# Editing a minibinder against a bacterial thioesterase domain

The surface this binder covers combines an exposed strand, a charged loop at the strand's end and a largely hydrophobic patch running across to a neighboring helix. It belongs to a bacterial protein annotated as containing a putative thioesterase domain. Nothing here has been made or tested in a lab, so every structure and binding effect is a prediction.

The target sequence: MEQWWREGIPLVAAMDARIEKLDDRELIVCAPLAPNRNHMATAFGGSLLALATLTGWGIAKLLAGETATHVVIQRSQMKFLRPVNGQLRARCRWPDDKERKRFDKSLARKNRARIDLEITLFSDTTKAAEFSGRFAALRDTGYG

The starting binder, 64 residues long: MRRRIESEKGVFEFELDENTDAKELRERARKQGMEKELIAALIIWAAWGNKNAQEVLRELRKLE

Co-folded model of the target and the binder:
């Protein structure tokens, strides 16, 4: 029984988060406003932070691969630019080839790697926040 | 539940539930040139805790 399958993120269901787009350039995750609103009919800041984290985490997970590698966020910073009063959207671009190669090499040689990812948040199509996060991948060495 | 994967290659839609046939799903995505996108999305959904995605990925591993 593979341990990492049990560590899902139940908050995703509560947020109704969904993959909007995924290709060779980027991952876009979205969520409707209703379950993520505050009393002022704008998005709860915590939901915006969570959505950005889920999006960066998704890219980091794909970079680390399907095996027993564990992915965590080590630090993050978020700058709110304007209220979100529409659909929540978070966009994370794939890192470039140099960053991917560095990440792969570190993971292969040290059983761990880190990568800094930038996520842009939108209210529908209007930029609303900036997120930066450091994600770490750890290869399973029996400490599971 | 209805799932949709959009990419530069097009849009792939399918039902992801307890009745999803993993082999048939992969072949449909392969015919549309979107197998890589399907697998990547399933990995993310499974890691997010979607049990149906987890089961589909488990079933696909058995075919390897």
């Amino acid at each position: 029984m593979e341990q990492w399958w049990r560590e899902g993120i139940p908050l995703v269901a509560a947020m109704d988060a969904r993959i909007e787009k995924l290709d060779d350039r980027e991952l876009i995750v979205c969520a409707p406003l209703a379950p993520n609103r505050n009393h002022m009919a704008t998005a709860f800041g915590g939901s915006l932070l969570a959505l950005a984290t889920l999006t960066g985490w998704g890219i980091a997970k794909l970079l680390a691969g399907e095996t027993a590698t564990h992915v965590v966020i080590q630090r993050s910073q978020m700058k709110f630019l304007r209220p979100v009063n529409g659909q929540l959207r978070a966009r994370c671009r794939w890192p470039d080839d140099k960053e991917r190669k560095r990440f792969d090499k570190s993971l292969a040689r040290k059983n761990r790697a880190r990568i800094d990812l930038e996520i842009t948040l939108f209210s529908d199509t209007t930029k609303a926040a900036e997120f930066s996060g450091r994600f770490a991948a750890l290869r399973d060495t029996g400490y599971g | 539940m209805r799932r949709r994967i959009e990419s530069e290659k097009g849009v792939f839609e399918f039902e992801l539930d307890e009745n999803t046939d993993a082999k048939e799903l992969r072949e449909r995505a392969r015919k549309q040139g979107m197998e890589k996108e399907l697998i990547a999305a399933l990995i993310i959904w499974a890691a997010w805790g979607n049990k149906n995605a987890q089961e589909v990925l488990r079933e696909l591993r058995k075919l390897e």

Each round edits the binder, starting from the current lead, and compares the result with that lead.

## Glutamate 8 to leucine, glutamine 54 to alanine

Are leucine at 8 and alanine at 54 likely to hurt the interaction? Yes, badly: the variant has no reliable predicted pose, so the starting design remains the current lead.

The binder's Glu8 sits in a loop, forming a salt bridge with target Arg25 close to the like-charged Asp23. Gln54, in the third helix, has no steady contact. Greasy leucine may suit that charged loop poorly, but either edit could be responsible.

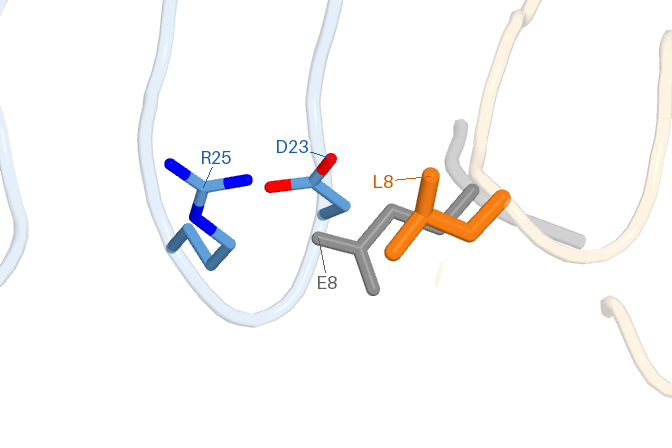
Glutamate 8 to leucine, overlaid on the earlier pose near target Asp23 and Arg25, with the old side chain gray, the new one orange and target residues blue. Each close-up shows one of several predicted models, with close polar atoms joined by dashes; the text follows the consensus of the predictions, so the two can differ.

## Arginine 61 to glycine

Does glycine at 61 give better predicted affinity than the current lead has? Yes, and the variant takes over.

Arg61, in the binder's tail, only grazes target Glu66, and glycine makes no steady contact. The contacts don't explain the gain.

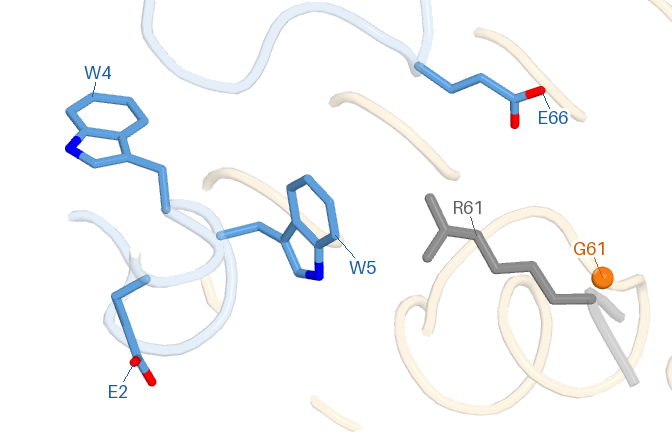
Arginine 61 to glycine, with target Trp4, Trp5 and Glu66.

## Alanine 40 to glutamine, isoleucine 44 to alanine

Do glutamine at 40 and alanine at 44 leave binding intact? No, predicted binding is severely impaired and the pose becomes uncertain. Both edits are dropped.

On the binder's second helix, Ala40 rests against target Leu22 and Leu62, while Ile44 nestles among target Ile19, Leu27, Gly58 and Leu62. Alanine could leave that hydrophobic hollow underfilled, though this round cannot separate the edits.

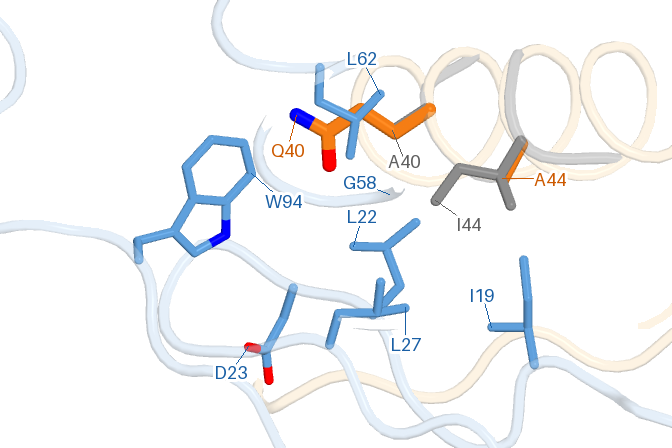
Isoleucine 44 to alanine and alanine 40 to glutamine, overlaid on the earlier pose near target Ile19, Leu22, Leu27 and Leu62.

## Lysine 62 to glutamate, glutamate 64 to asparagine

Is predicted binding diminished with glutamate at 62 and asparagine at 64? Yes, and the current lead stays.

The binder's residue 62 brushes target Glu66 before and after, while residue 64 has no steady partner in either form. Putting a negative charge beside Glu66 may be the cost, but that edit isn't tested alone.

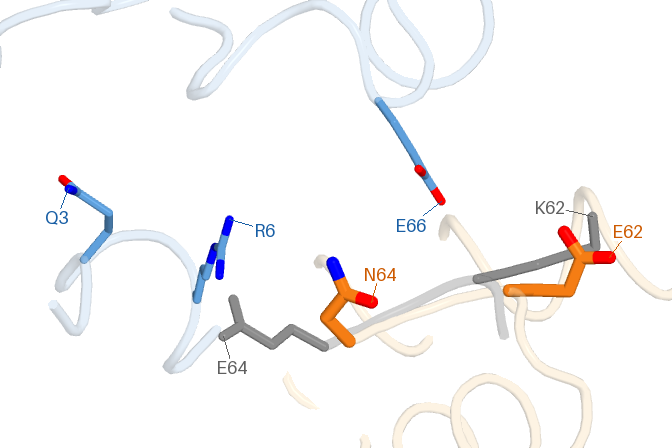
Glutamate 64 to asparagine and lysine 62 to glutamate, with target Gln3, Arg6 and Glu66.

## Tryptophan 45 to phenylalanine, alanine 46 to asparagine

Do phenylalanine at 45 and asparagine at 46 damage binding? They do; predicted binding suffers greatly, and neither is kept.

Phenylalanine lies against target Ile19 just as tryptophan does, while asparagine loses alanine's faint touch on target Trp5. The binder's Ala47 and Trp48 gain contacts with target Lys61 and Ala17 respectively, but its Glu8 loses a backbone hydrogen bond to target Asp23. These shifts hardly account for so large a drop. Asparagine, a poor helix former, might unsettle the second helix.

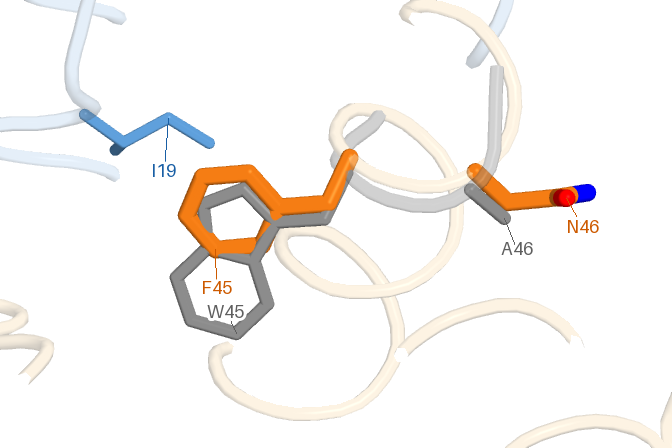
Tryptophan 45 to phenylalanine and alanine 46 to asparagine, with target Ile19.

## Serine 7 to glutamine, glutamine 54 to lysine

Are glutamine at 7 and lysine at 54 likely to harm the interaction? Yes, heavily. No dependable pose emerges, and the edits are discarded.

In the current lead, the binder's Ser7 tucks against target Asp23, and its Gln54 lies on target Trp5 and hydrogen-bonds to that residue's backbone. A longer residue at 7 may crowd the loop, or a charge at 54 may be unwelcome.

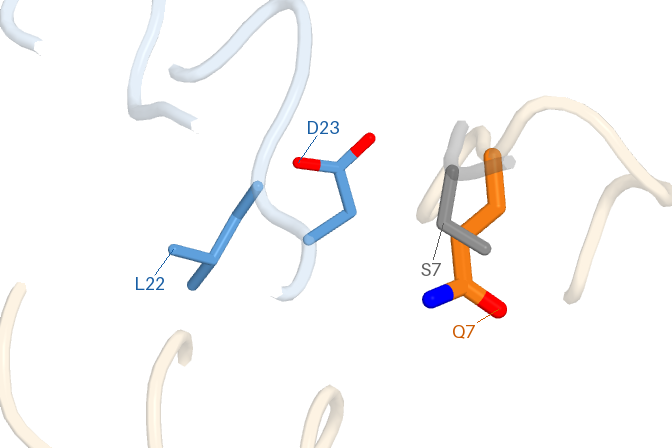
Serine 7 to glutamine, with target Leu22 and Asp23.

## Glutamate 8 to glutamine, alanine 47 to glycine

Do glutamine at 8 and glycine at 47 improve on the current lead's predicted affinity? Yes, and both carry forward.

Glutamine keeps the backbone hydrogen bond to target Asp23. It gives up the salt bridge with target Arg25 but escapes the repulsion from Asp23 and Asp24, plausibly a good trade on this acidic loop.

Where Ala47 presses on target Trp57, glycine only skims Trp57 and Ile9, and the binder's Trp48 picks up packing against Trp57. The binder's Lys62 also gains a salt bridge with target Glu66. Either edit could be behind the improvement.

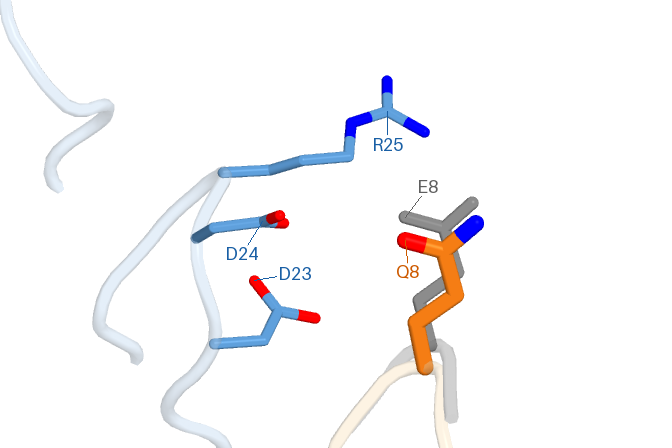
Glutamate 8 to glutamine, with target Asp23, Asp24 and Arg25.

## Methionine 1 to leucine, glutamate 18 to aspartate

Does binding survive leucine at 1 and aspartate at 18? Yes, it is essentially untouched in the prediction, and the current lead holds.

Neither binder position, one starting the first strand and one in a loop, has a steady contact before or after. Hydrogen bonds appear from binder Glu6 to target Glu20 and from binder Gln8 to target Asp24, without evident benefit.

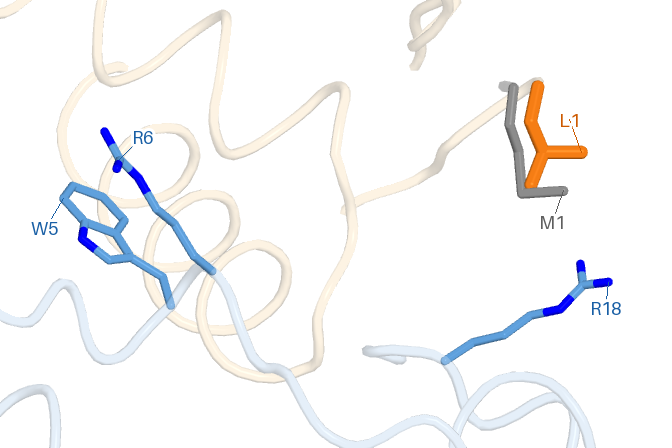
Methionine 1 to leucine, with target Trp5, Arg6 and Arg18.

## Isoleucine 44 to serine

Is predicted binding weakened by serine at 44? Yes, drastically, and the pose can no longer be trusted. Isoleucine stays.

This single edit isolates the binder residue that packs among target Ile19, Leu27, Gly58 and Leu62. Small, polar serine presumably cannot fill that greasy hollow, which fits the earlier loss involving alanine.

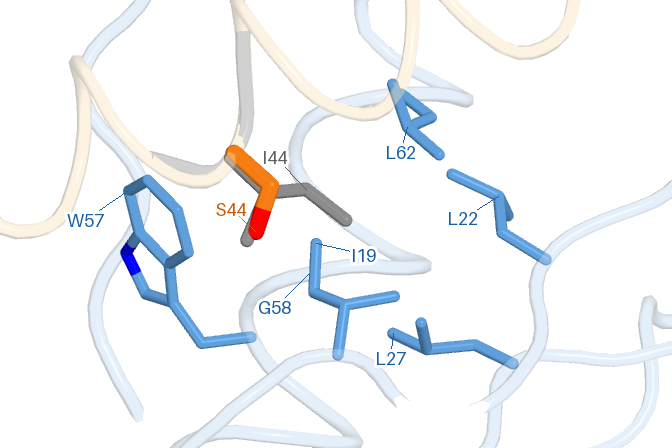
Isoleucine 44 to serine, overlaid on the earlier pose near target Ile19, Leu27, Gly58 and Leu62.

## Serine 7 to methionine, tryptophan 48 to methionine

Do methionines at 7 and 48 damage the interaction? They do; predicted binding falls steeply, with no convincing pose, and both are rejected.

The binder's Trp48 spreads across target Val12, Ile19, Val29, Leu54 and Trp57, an area that slender methionine probably cannot cover. But binder Ser7, against target Asp23, is again replaced by something longer and may share the blame.

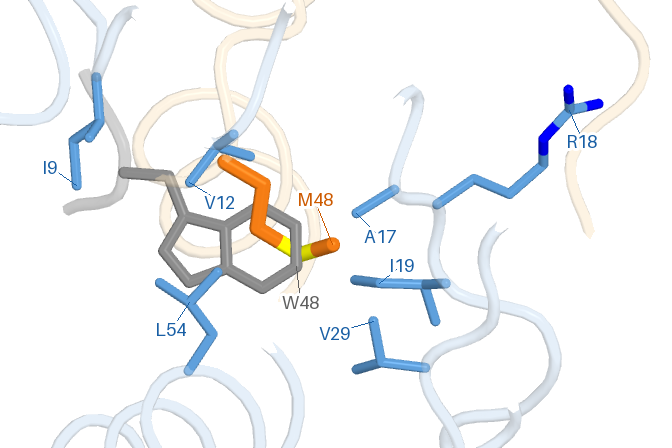
Tryptophan 48 to methionine, with target Val12, Ile19, Val29 and Leu54.

## Glutamine 8 to asparagine, glutamate 37 to isoleucine

Are asparagine at 8 and isoleucine at 37 likely to hurt the interaction? No, they should actually help, and this variant becomes the current lead.

Asparagine retains the backbone hydrogen bond to target Asp23, packs against that residue and adds a hydrogen bond to target Asp24. On the second helix, Ile37 settles onto target Leu22 and Asp23, which glutamate only grazes. A shorter amide and one less acid both seem suited to this loop, though their effects can't be separated.

Elsewhere, binder Glu6 gains a backbone hydrogen bond with target Glu20, despite their like charges, and binder Ile43 reaches target Trp4. Binder Ala40 loses target Leu22, and the salt bridge to target Glu66 disappears.

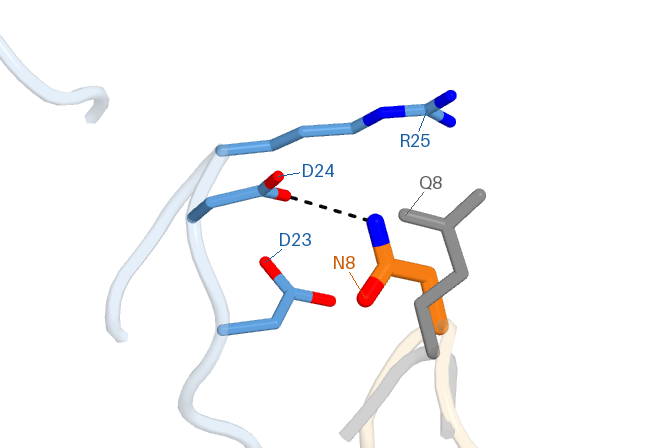
Glutamine 8 to asparagine, with target Asp23, Asp24 and Arg25.

## Alanine 40 to glutamine, tryptophan 45 to isoleucine

Do glutamine at 40 and isoleucine at 45 give better predicted affinity than the current lead has? Yes, and both are adopted.

Each keeps its partner: binder residue 40 lies on target Leu62, and residue 45 on target Ile19. The binder's Met1 gains target Arg18, while its Ile43 and Arg58 lose target Trp4 and Trp5 respectively. None of this clearly explains the gain. Since Gln40 is tolerated here, the third round's loss more likely comes from alanine at 44.

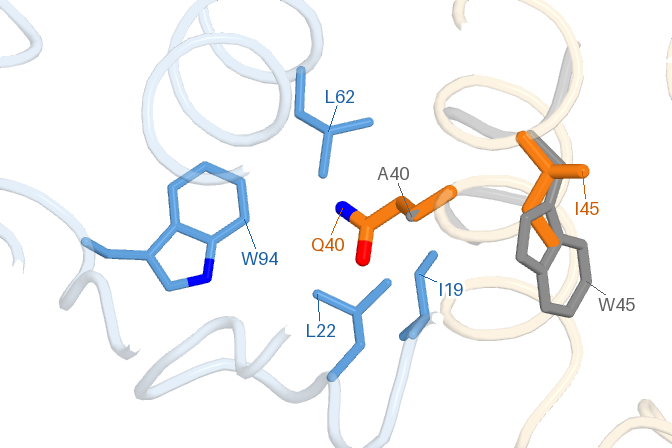
Alanine 40 to glutamine and tryptophan 45 to isoleucine, with target Ile19, Leu22 and Leu62.

## Isoleucine 5 to phenylalanine, leucine 63 to tryptophan

Do phenylalanine at 5 and tryptophan at 63 leave binding intact? No, they are predicted to impair it, and neither is retained.

On the binder's first strand, Phe5 packs against target Ile19, which isoleucine only brushes. In the tail, however, tryptophan loses leucine's contact with target Trp5. Binder Met1 also leaves target Arg18, and binder Ile37 leaves target Asp23. The extra bulk may disturb the fit at either position.

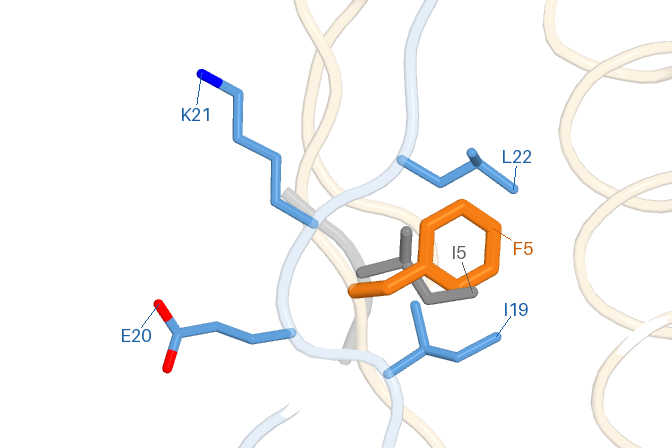
Isoleucine 5 to phenylalanine, with target Ile19, Glu20 and Leu22.

## Glutamate 6 to alanine, glutamate 64 to aspartate

Is predicted binding diminished with alanine at 6 and aspartate at 64? No, it is about level, so the current lead remains.

Ala6 preserves the binder's backbone hydrogen bonds with target Glu20 and Leu22 and its packing on Lys21, while removing a like charge near Glu20. Strand pairing uses main-chain atoms, which probably explains the tolerance. Asp64 trades packing on target Gln3 for glancing contact with Trp5 and Arg6, and binder Ile5 settles onto target Ile19.

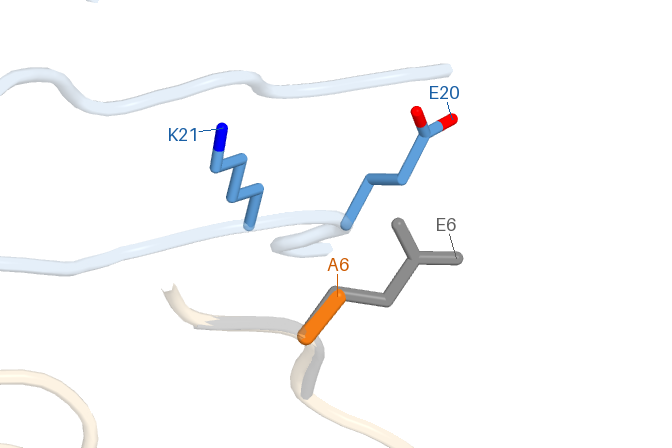
Glutamate 6 to alanine, with target Glu20 and Lys21.

## Isoleucine 37 to aspartate, glutamate 64 to threonine

Do aspartate at 37 and threonine at 64 damage binding? They do; predicted binding suffers, and the edits are set aside.

Unlike isoleucine, the binder's Asp37 scarcely reaches target Leu22 and Asp23, and it returns an acid to the acidic loop's neighborhood. Thr64 loosens the contact with target Gln3. Binder Ser7 gains packing on target Asp23. Position 37 is the likelier cause, given the eleventh round, but it isn't isolated.

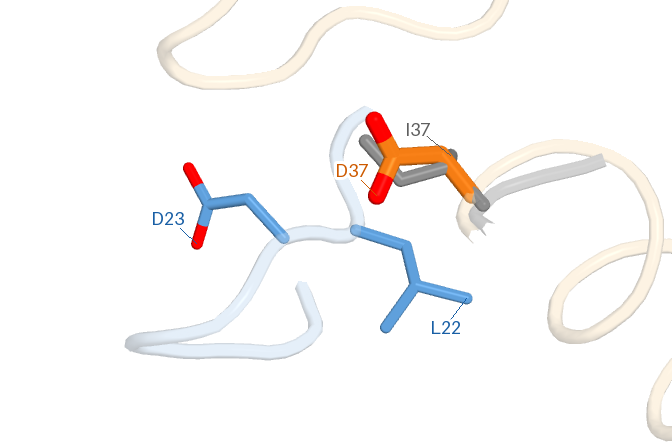
Isoleucine 37 to aspartate, with target Leu22 and Asp23.

## Glutamine 32 to phenylalanine

Is phenylalanine at 32 likely to hurt the interaction? No, it probably stays the same, and the current lead is kept.

This position on the binder's first helix has no steady target contact with either residue. The binder's Gln54 and Leu63 both lose hold of target Trp5, suggesting those contacts matter little.

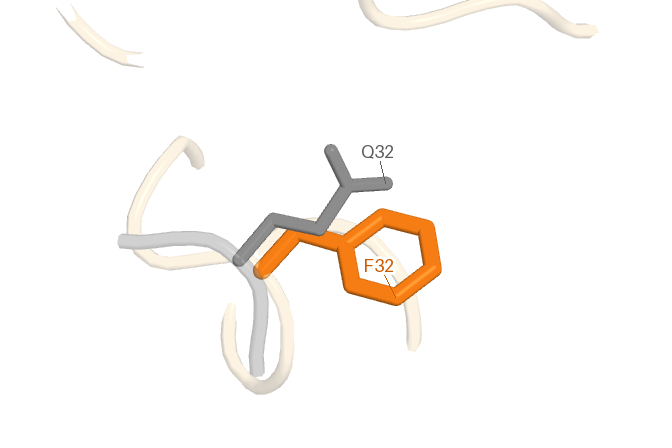
Glutamine 32 to phenylalanine, with no target residue near enough to draw.

## Isoleucine 44 to asparagine, glutamine 54 to phenylalanine

Do asparagine at 44 and phenylalanine at 54 raise predicted affinity? No, it is far poorer, with no reliable pose. Neither goes forward.

Asparagine is close to isoleucine in size, but would bury a polar amide among target Ile19, Leu27, Gly58 and Leu62. Given the serine result, that could be enough. Phenylalanine, which cannot make binder Gln54's side-chain hydrogen bonds beside target Trp5, may also contribute.

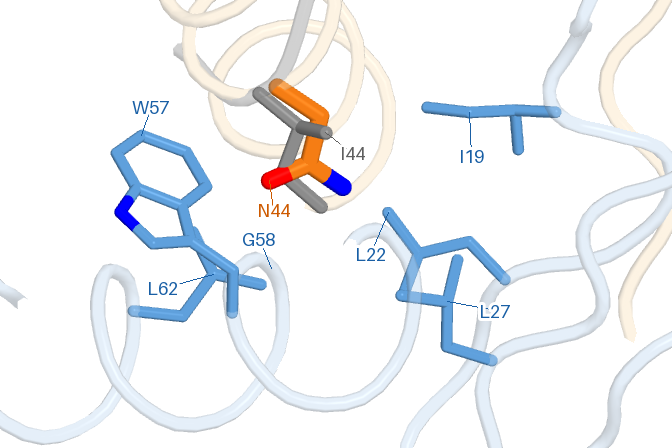
Isoleucine 44 to asparagine, overlaid on the earlier pose near target Ile19, Leu27, Gly58 and Leu62.

## Arginine 2 to lysine

Does lysine at 2 leave binding intact? Yes, the prediction hardly moves, and the current lead stands.

Both residues are long and positive, and from the binder's first strand both merely graze target Arg18.

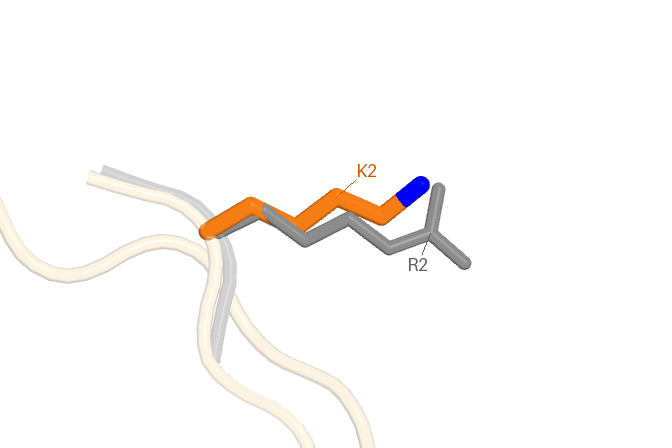
Arginine 2 to lysine, with no target residue near enough to draw.

## Glutamate 6 to aspartate, glutamine 54 to methionine

Is predicted binding reduced with aspartate at 6 and methionine at 54? No, it is about equal, and the current lead is unchanged.

The binder's Asp6 keeps the backbone pairing with target Glu20 and Leu22 and the packing on Lys21. Met54 still lies on target Trp5 but drops the hydrogen bond, which therefore looks dispensable.

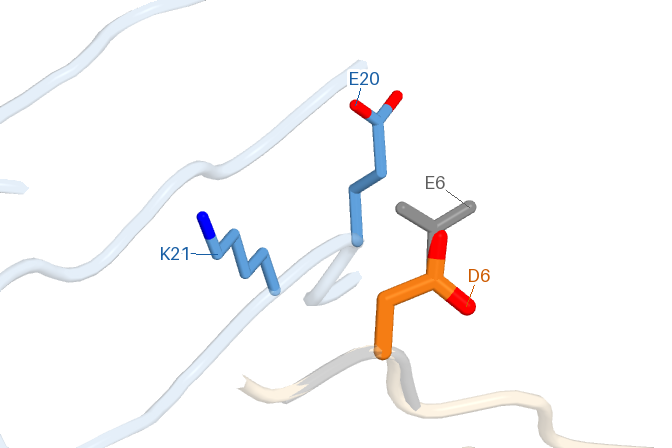
Glutamate 6 to aspartate, with target Glu20 and Lys21.

## What this target wants

The best design is the one from the twelfth round, predicted to bind far better than the start, through a confidently modelled interface. It carries Asn8, Ile37, Gln40, Ile45, Gly47 and Gly61.

Its sequence: MRRRIESNKGVFEFELDENTDAKELRERARKQGMEKILIQALIIIAGWGNKNAQEVLRELGKLE

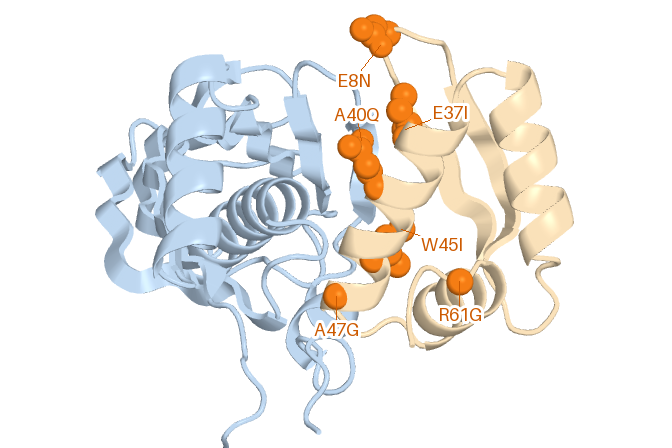
The final complex, with the target pale blue, the binder pale orange and side chains that differ from the start as orange spheres.

The predictions favor a hydrophobic core on the binder's second helix. Ile44 fills the hollow among target Ile19, Leu27, Gly58 and Leu62, and every variant with a smaller or polar residue there loses its pose. Trp48 covers the patch from target Val12 to Trp57 and looks worth keeping, although its only replacement comes with a second edit. Binder Ile43 and Ile45 flank this core.

At the target's exposed strand, the predictions favor backbone pairing through binder position 6, where glutamate, aspartate and alanine all serve. Near target Asp23 and Asp24, they favor a neutral amide at binder position 8, a hydrophobic residue at 37 and small serine at 7, though all three preferences rest on paired edits. What they suggest avoiding is negative charge facing that loop, and above all a small or polar side chain at binder position 44.